The target is a PDZ domain of human membrane-associated guanylate kinase, WW and PDZ domain-containing protein 2.

Target sequence: TLTIVKGAQGFGFTIADSPTGQRVKQILDIQGCPGLCEGDLIVEINQQNVQNLSHTEVVDILKDCPIGSETSLIIHRGG

Starting minibinder sequence: SMEERAVRRLIRIVRRLIRSFKPEESRISIVDPGTLAIAEKRRRRVLADIAKETGGKFEITFEPDKGGESSSVTITRRQ

All structures and binding effects described here are computed rather than measured.

## Variant 1

Changing binder threonine 54 to serine gives a stronger predicted binder than the starting design. Neither residue makes steady contact with the target from this site in helix 3, so contacts do not explain the gain. This variant becomes the working design.

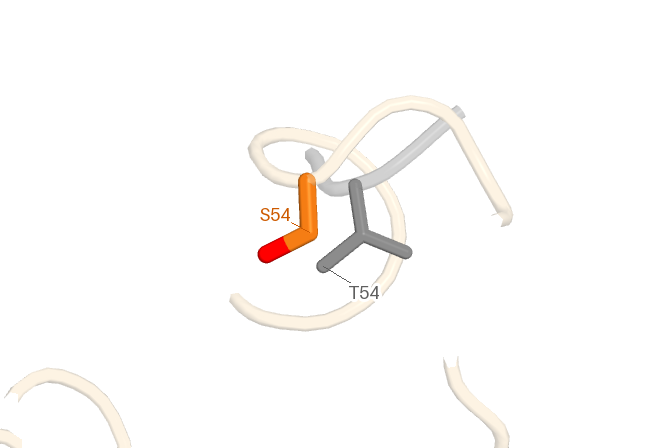
Threonine 54 to serine, with the old side chain gray and the new one orange; target residues, otherwise blue, are too distant to appear. Here and below, any dashes link polar atoms that lie close in one sampled model; a bond that most other predictions lack is treated as absent in the text.

## Variant 2

This variant changes glutamate 24 and proline 33 to tryptophan, glycine 34 to leucine and serine 70 to glutamine. Its predicted binding underperforms the working design. Binder Trp24 adds contact with target Ser18, but helix 2 loses its hold on target Ala8 and Ile67, and binder Gln70 lets go of target Lys63. These losses may outweigh the gain.

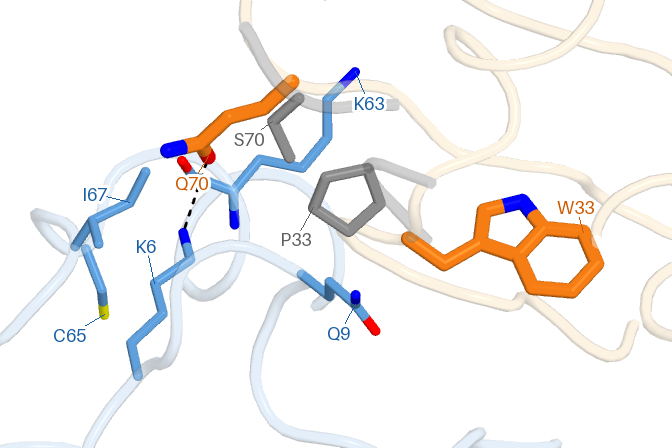
Proline 33 to tryptophan and serine 70 to glutamine near target Lys6, Gln9 and Lys63, with the old binder overlaid on the new pose.

## Variant 3

With serine 70 to aspartate, predicted binding weakens. This binder loop residue now forms a salt bridge with target Lys6 but loses its hydrogen bond to the backbone of target Lys63. Aspartate cannot donate that bond as serine does, and the charge pair may not repay the loss.

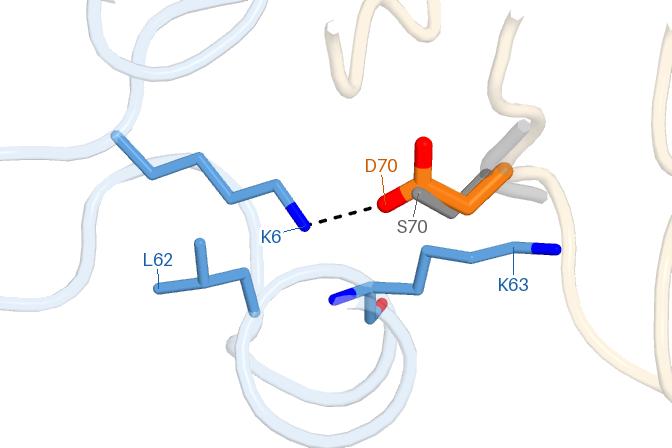
Serine 70 to aspartate beside target Lys6, Leu62 and Lys63.

## Variant 4

Introduced together, arginine 9 to valine, leucine 17 to histidine, valine 31 to threonine and serine 72 to aspartate produce a large predicted loss in binding. No reliable arrangement of the complex emerges. In the working design, binder Leu17 rests against target Thr14 and Gln26, and binder Val31 against target Leu62 and Lys63. Making both more polar may contribute.

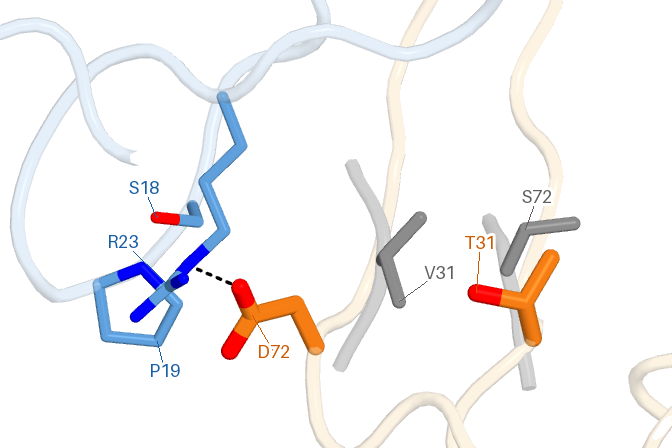
Serine 72 to aspartate and valine 31 to threonine near target Ser18, Pro19 and Arg23, with the old binder overlaid on the new pose.

## Variant 5

Under glycine 34 to alanine, proline 64 to lysine and serine 70 to aspartate, the interface is expected to become weaker. The binder's Asp70 repeats its earlier trade, while Ala34 lacks glycine's backbone hydrogen bond to target Ala8. Their effects cannot be separated from that of binder Lys64, which only grazes the target.

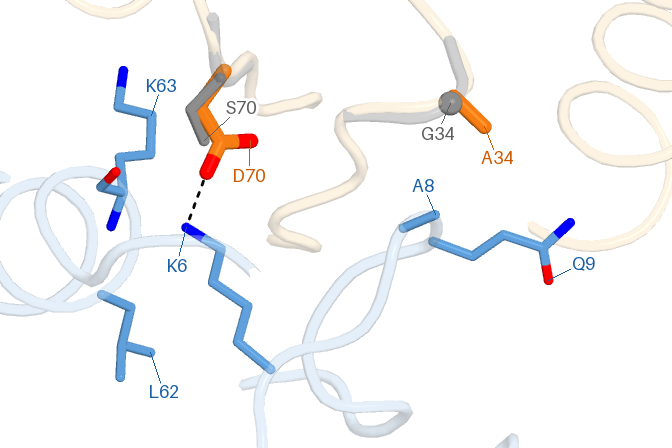
Serine 70 to aspartate and glycine 34 to alanine near target Lys6, Ala8 and Lys63.

## Variant 6

The modeled complex suggests that changing arginine 9 to serine, isoleucine 28 to methionine and proline 33 to valine loosens binding. Binder Met28 still meets target Ala16 and Lys25, but the short serine no longer reaches target Gln9. Valine also loses proline's packing against target Ala8, Gln9 and Ile67, suggesting that the rigid ring suits this spot.

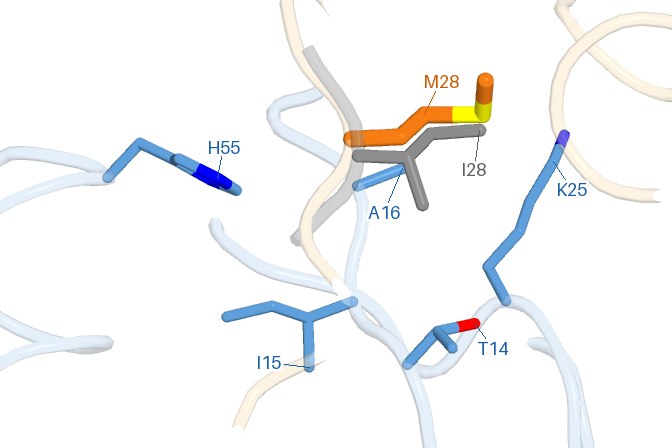
Isoleucine 28 to methionine near target Thr14, Ala16 and Lys25.

## Variant 7

The serine 29 to threonine variant is a weaker predicted binder than the working design. This strand 1 residue keeps its hydrogen bonds to target His55 and the backbone of target Ile15, but its packing shifts from His55 to target Val59. The added methyl group may fit less well, though the contacts give no clear cause.

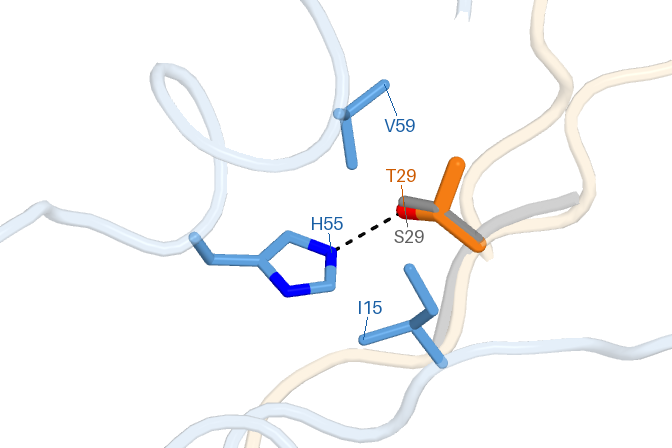
Serine 29 to threonine beside target Ile15, His55 and Val59.

## Variant 8

This variant changes isoleucine 13 to leucine, phenylalanine 21 to glutamine, isoleucine 28 to aspartate and valine 31 to tryptophan. Its predicted binding falls far below the working design's, and its placement is uncertain. Plausible causes include added bulk at binder position 31 and a charge replacing the isoleucine that covers target Ala16.

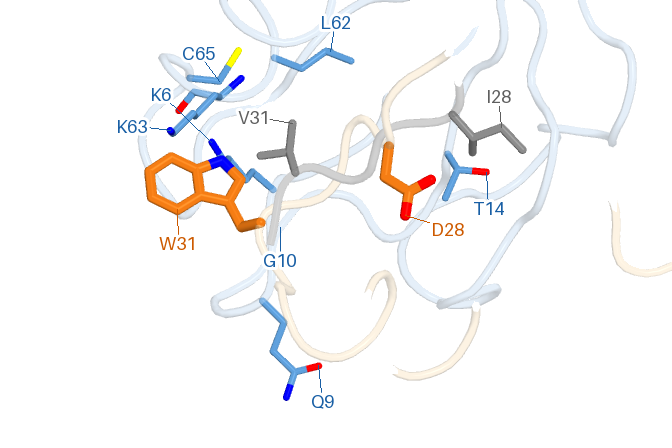
Valine 31 to tryptophan and isoleucine 28 to aspartate near target Thr14, Leu62 and Lys63.

## Variant 9

With leucine 17 to threonine, serine 29 to tyrosine and valine 31 to tryptophan, predicted binding weakens sharply. The complex is too uncertain for new contacts to be read. Two large aromatic rings may keep binder strand 1 from lying against the target's strand.

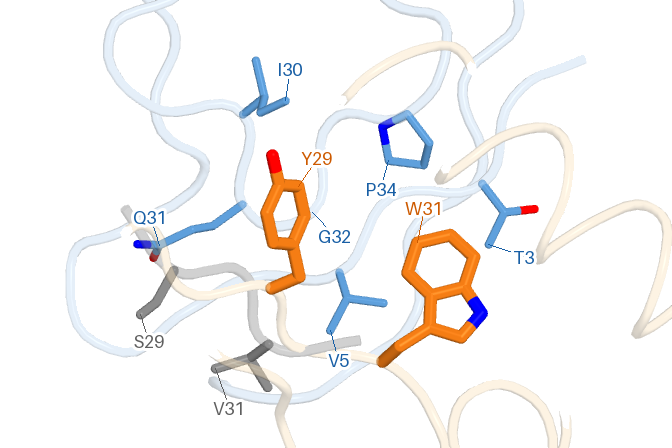
Valine 31 to tryptophan and serine 29 to tyrosine near target Val5, Ile30 and Gln31, with the old binder overlaid on the new pose.

## Variant 10

Introduced into the working design, glutamate 24 to aspartate, serine 29 to threonine and serine 70 to glycine produce a predicted loss in binding. Binder Asp24 still lies against target Pro19, but Gly70 in the binder forfeits the hydrogen bonds to target Lys6 and Lys63. The threonine, already unfavorable alone, probably contributes too.

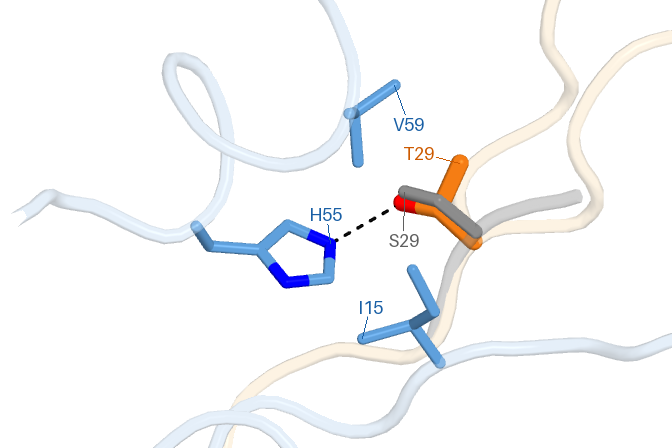
Serine 29 to threonine among target Ile15, His55 and Val59.

## Variant 11

Under serine 26 to glutamate, the interface is expected to become neither stronger nor weaker. This strand 1 position gives up some hydrogen bonding to target Asp17 and places a like charge beside it. A new salt bridge from binder Glu63 to target Lys63 may compensate. The working design keeps serine.

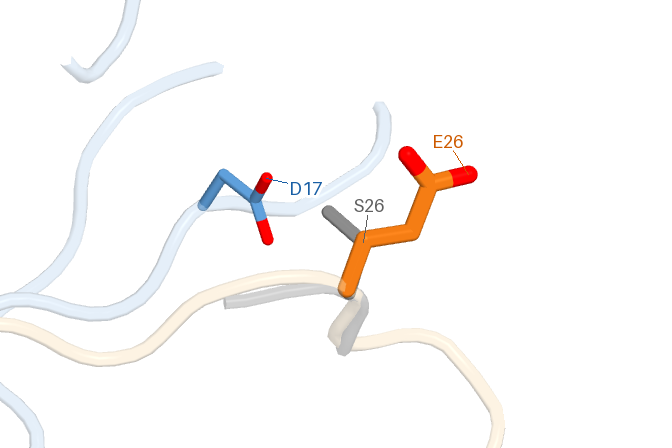
Serine 26 to glutamate beside target Asp17.

## Variant 12

The modeled complex suggests that changing serine 20 to arginine, serine 29 to alanine and valine 31 to leucine loosens binding. Binder Leu31 gains backbone hydrogen bonds to target Phe11, Gly12 and Phe13, and binder Arg20 pairs with target Glu38. However, the arginine also approaches the target's positive Lys25, and alanine loses the hydrogen bond to target His55. New contacts need not add up to a better design.

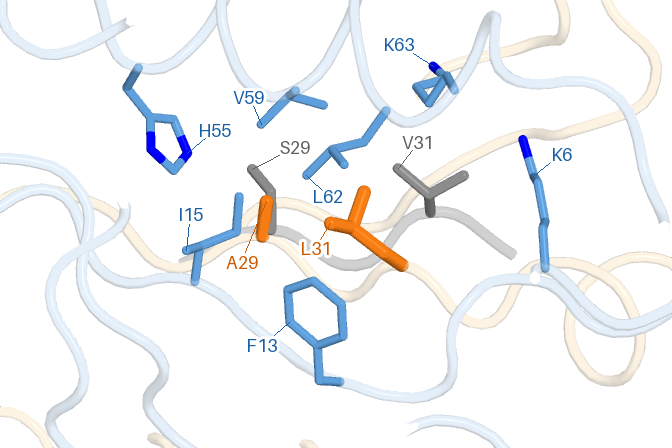
Valine 31 to leucine and serine 29 to alanine near target Phe13, Ile15, His55 and Leu62.

## Variant 13

The variant combining glutamate 24 to leucine, glutamate 25 to arginine, serine 70 to glutamate and serine 72 to lysine is a far weaker predicted binder. It has no dependable placement on the target. In the working design, binder Glu25 forms a salt bridge with target Lys25, so reversing its charge may turn attraction into repulsion.

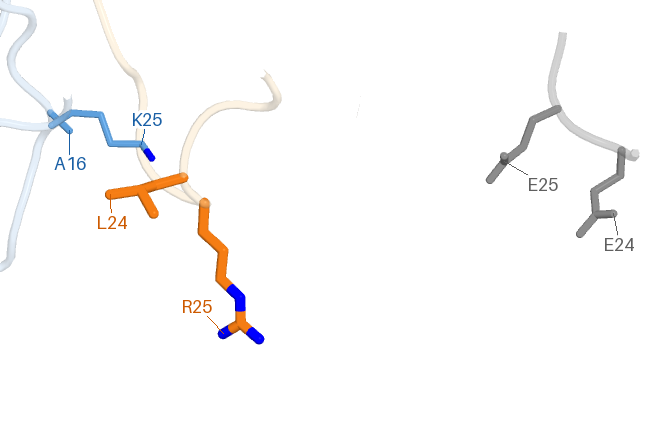
Glutamate 24 to leucine and glutamate 25 to arginine near target Ala16 and Lys25, with the old binder overlaid on the new pose.

## Variant 14

This variant changes leucine 17 to threonine, arginine 27 to leucine, serine 29 to tyrosine and glycine 34 to isoleucine. Its predicted binding greatly underperforms the working design. Binder position 27 loses its salt bridge and backbone pairing with target Asp17. Target Ile15 now pairs with binder residue 28 instead of 29, suggesting that strand 1 slips out of register.

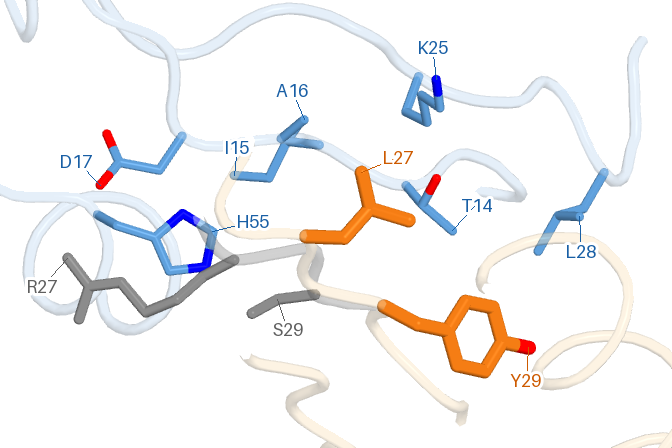
Arginine 27 to leucine and serine 29 to tyrosine near target Ile15, Asp17 and His55.

## Variant 15

With alanine 37 to leucine, lysine 41 to glutamate, lysine 52 to alanine and serine 70 to aspartate, predicted binding improves slightly. Binder Asp70 again forms a salt bridge with target Lys6. Since that change is unfavorable alone, the gain may depend on the others, which lie in helices 2 and 3 without steady target contact. All four enter the working design.

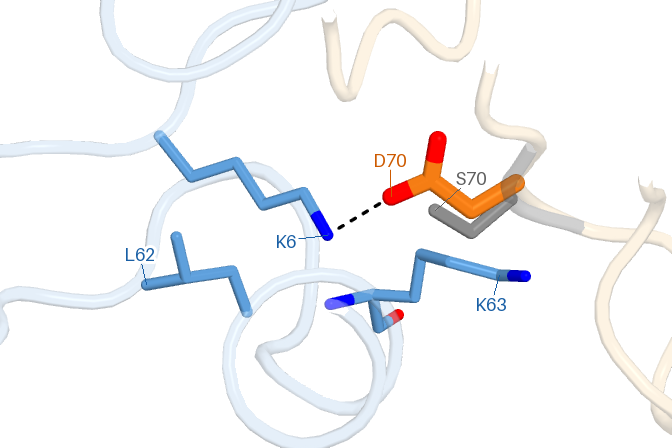
Serine 70 to aspartate near target Lys6, Leu62 and Lys63.

## Variant 16

Introduced into the working design, threonine 35 to isoleucine, alanine 39 to serine and isoleucine 50 to leucine produce a predicted gain in binding. These sites, in helix 2, a loop and helix 3, have no lasting target contact before or after. An effect on the binder's own fold is possible, but the contacts offer no explanation. All three are carried forward.

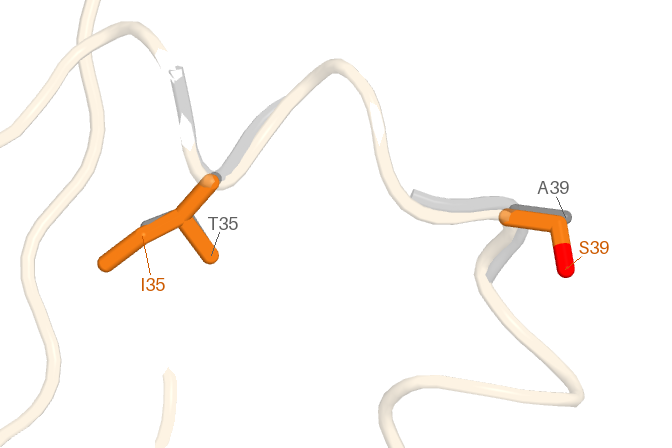
Threonine 35 to isoleucine and alanine 39 to serine, with no target residue close enough to show.

## Variant 17

Under arginine 16 to lysine, glutamate 25 to tryptophan, proline 33 to leucine and glutamate 63 to glutamine, the interface is expected to become much weaker. The binder's Lys16 and Gln63 preserve the old contacts. The likelier costs are tryptophan's loss of the salt bridge to target Lys25 and the leucine, which only brushes the target loop that proline nestles against.

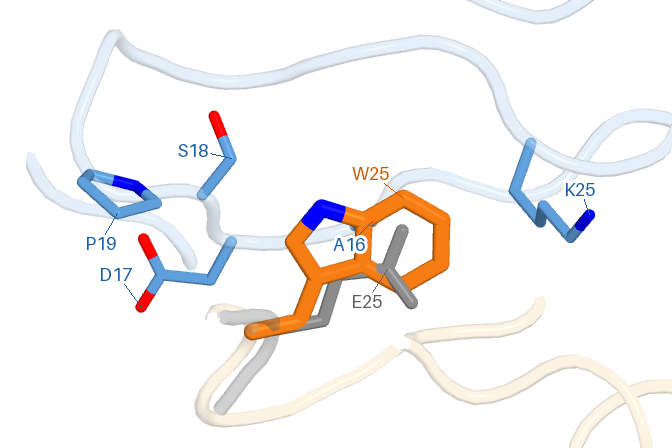
Glutamate 25 to tryptophan near target Ala16, Ser18 and Lys25.

## Variant 18

The modeled complex suggests that changing glutamate 25 to tyrosine, isoleucine 28 to leucine, valine 31 to glutamate and serine 72 to aspartate greatly loosens binding. The salt bridge to target Lys25 disappears again. Binder Glu31 gains one with target Lys6 but gives up valine's nonpolar contact with target Leu62. Either loss may matter, and neither is isolated.

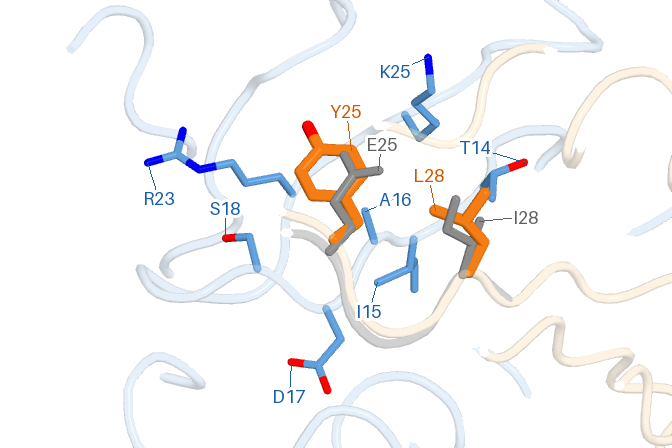
Isoleucine 28 to leucine and glutamate 25 to tyrosine near target Thr14, Ala16, Ser18 and Lys25.

## Variant 19

The variant combining glycine 34 to alanine, isoleucine 35 to methionine, glutamate 69 to lysine and serine 71 to alanine is about level with the working design in predicted binding. This time binder Ala34 keeps the backbone hydrogen bond to target Ala8, so that bond does not require glycine. The other sites have little or no target contact. None of these changes is kept.

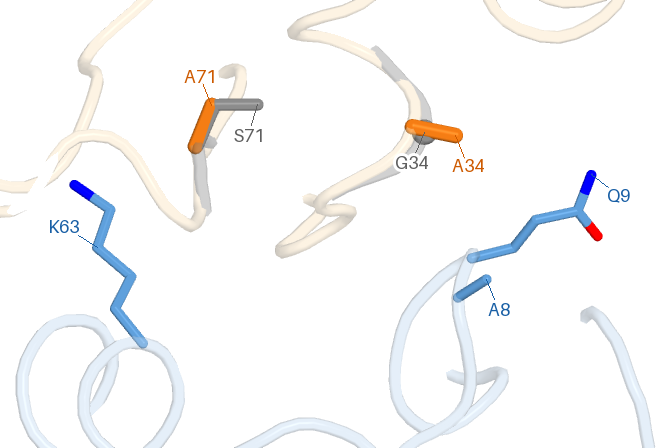
Glycine 34 to alanine and serine 71 to alanine near target Ala8, Gln9 and Lys63.

## What the predictions favor

Variant 16 is the best design overall, carrying the changes from variants 1, 15 and 16. Its predicted binding is far better than the starting design's, and its interface is modeled with moderate confidence.

Final sequence: SMEERAVRRLIRIVRRLIRSFKPEESRISIVDPGILLISEERRRRVLADLAAESGGKFEITFEPDKGGEDSSVTITRRQ

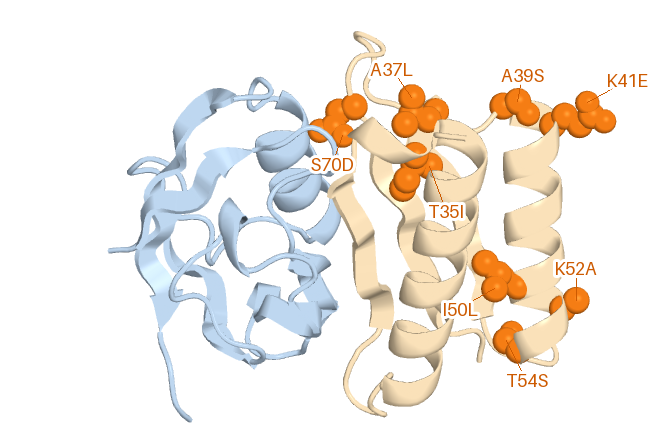
The final complex, with the target pale blue, the binder pale orange and side chains that differ from the start shown as orange spheres.

The predictions favor a binder strand paired in register with the backbone of target Ile15 and Asp17. Along it, binder Arg27 supplies a positive charge for target Asp17, and binder Ser29 offers a small hydroxyl side chain to target His55, where even threonine does worse. The binder's Ile28 and Val31 provide modestly sized nonpolar groups for target Ala16 and Leu62, respectively.

Around that strand, the favored designs keep a nonpolar Leu17 against target Thr14 and Gln26, an acidic Glu25 opposite target Lys25, and a compact Pro33 and small residue 34 against target Ala8 and Gln9. Binder position 70 reaches target Lys6 as either serine or aspartate, although aspartate alone is a predicted setback. Most of these preferences are inferred from combined changes and remain tentative.

The predicted gains come with changes mostly outside the interface, while its central contacts stay intact. The predictions argue against aromatic bulk at binder positions 29 and 31, acidic side chains at 28 and 31, replacing the proline at 33, and losing the charge pairs at 25 and 27.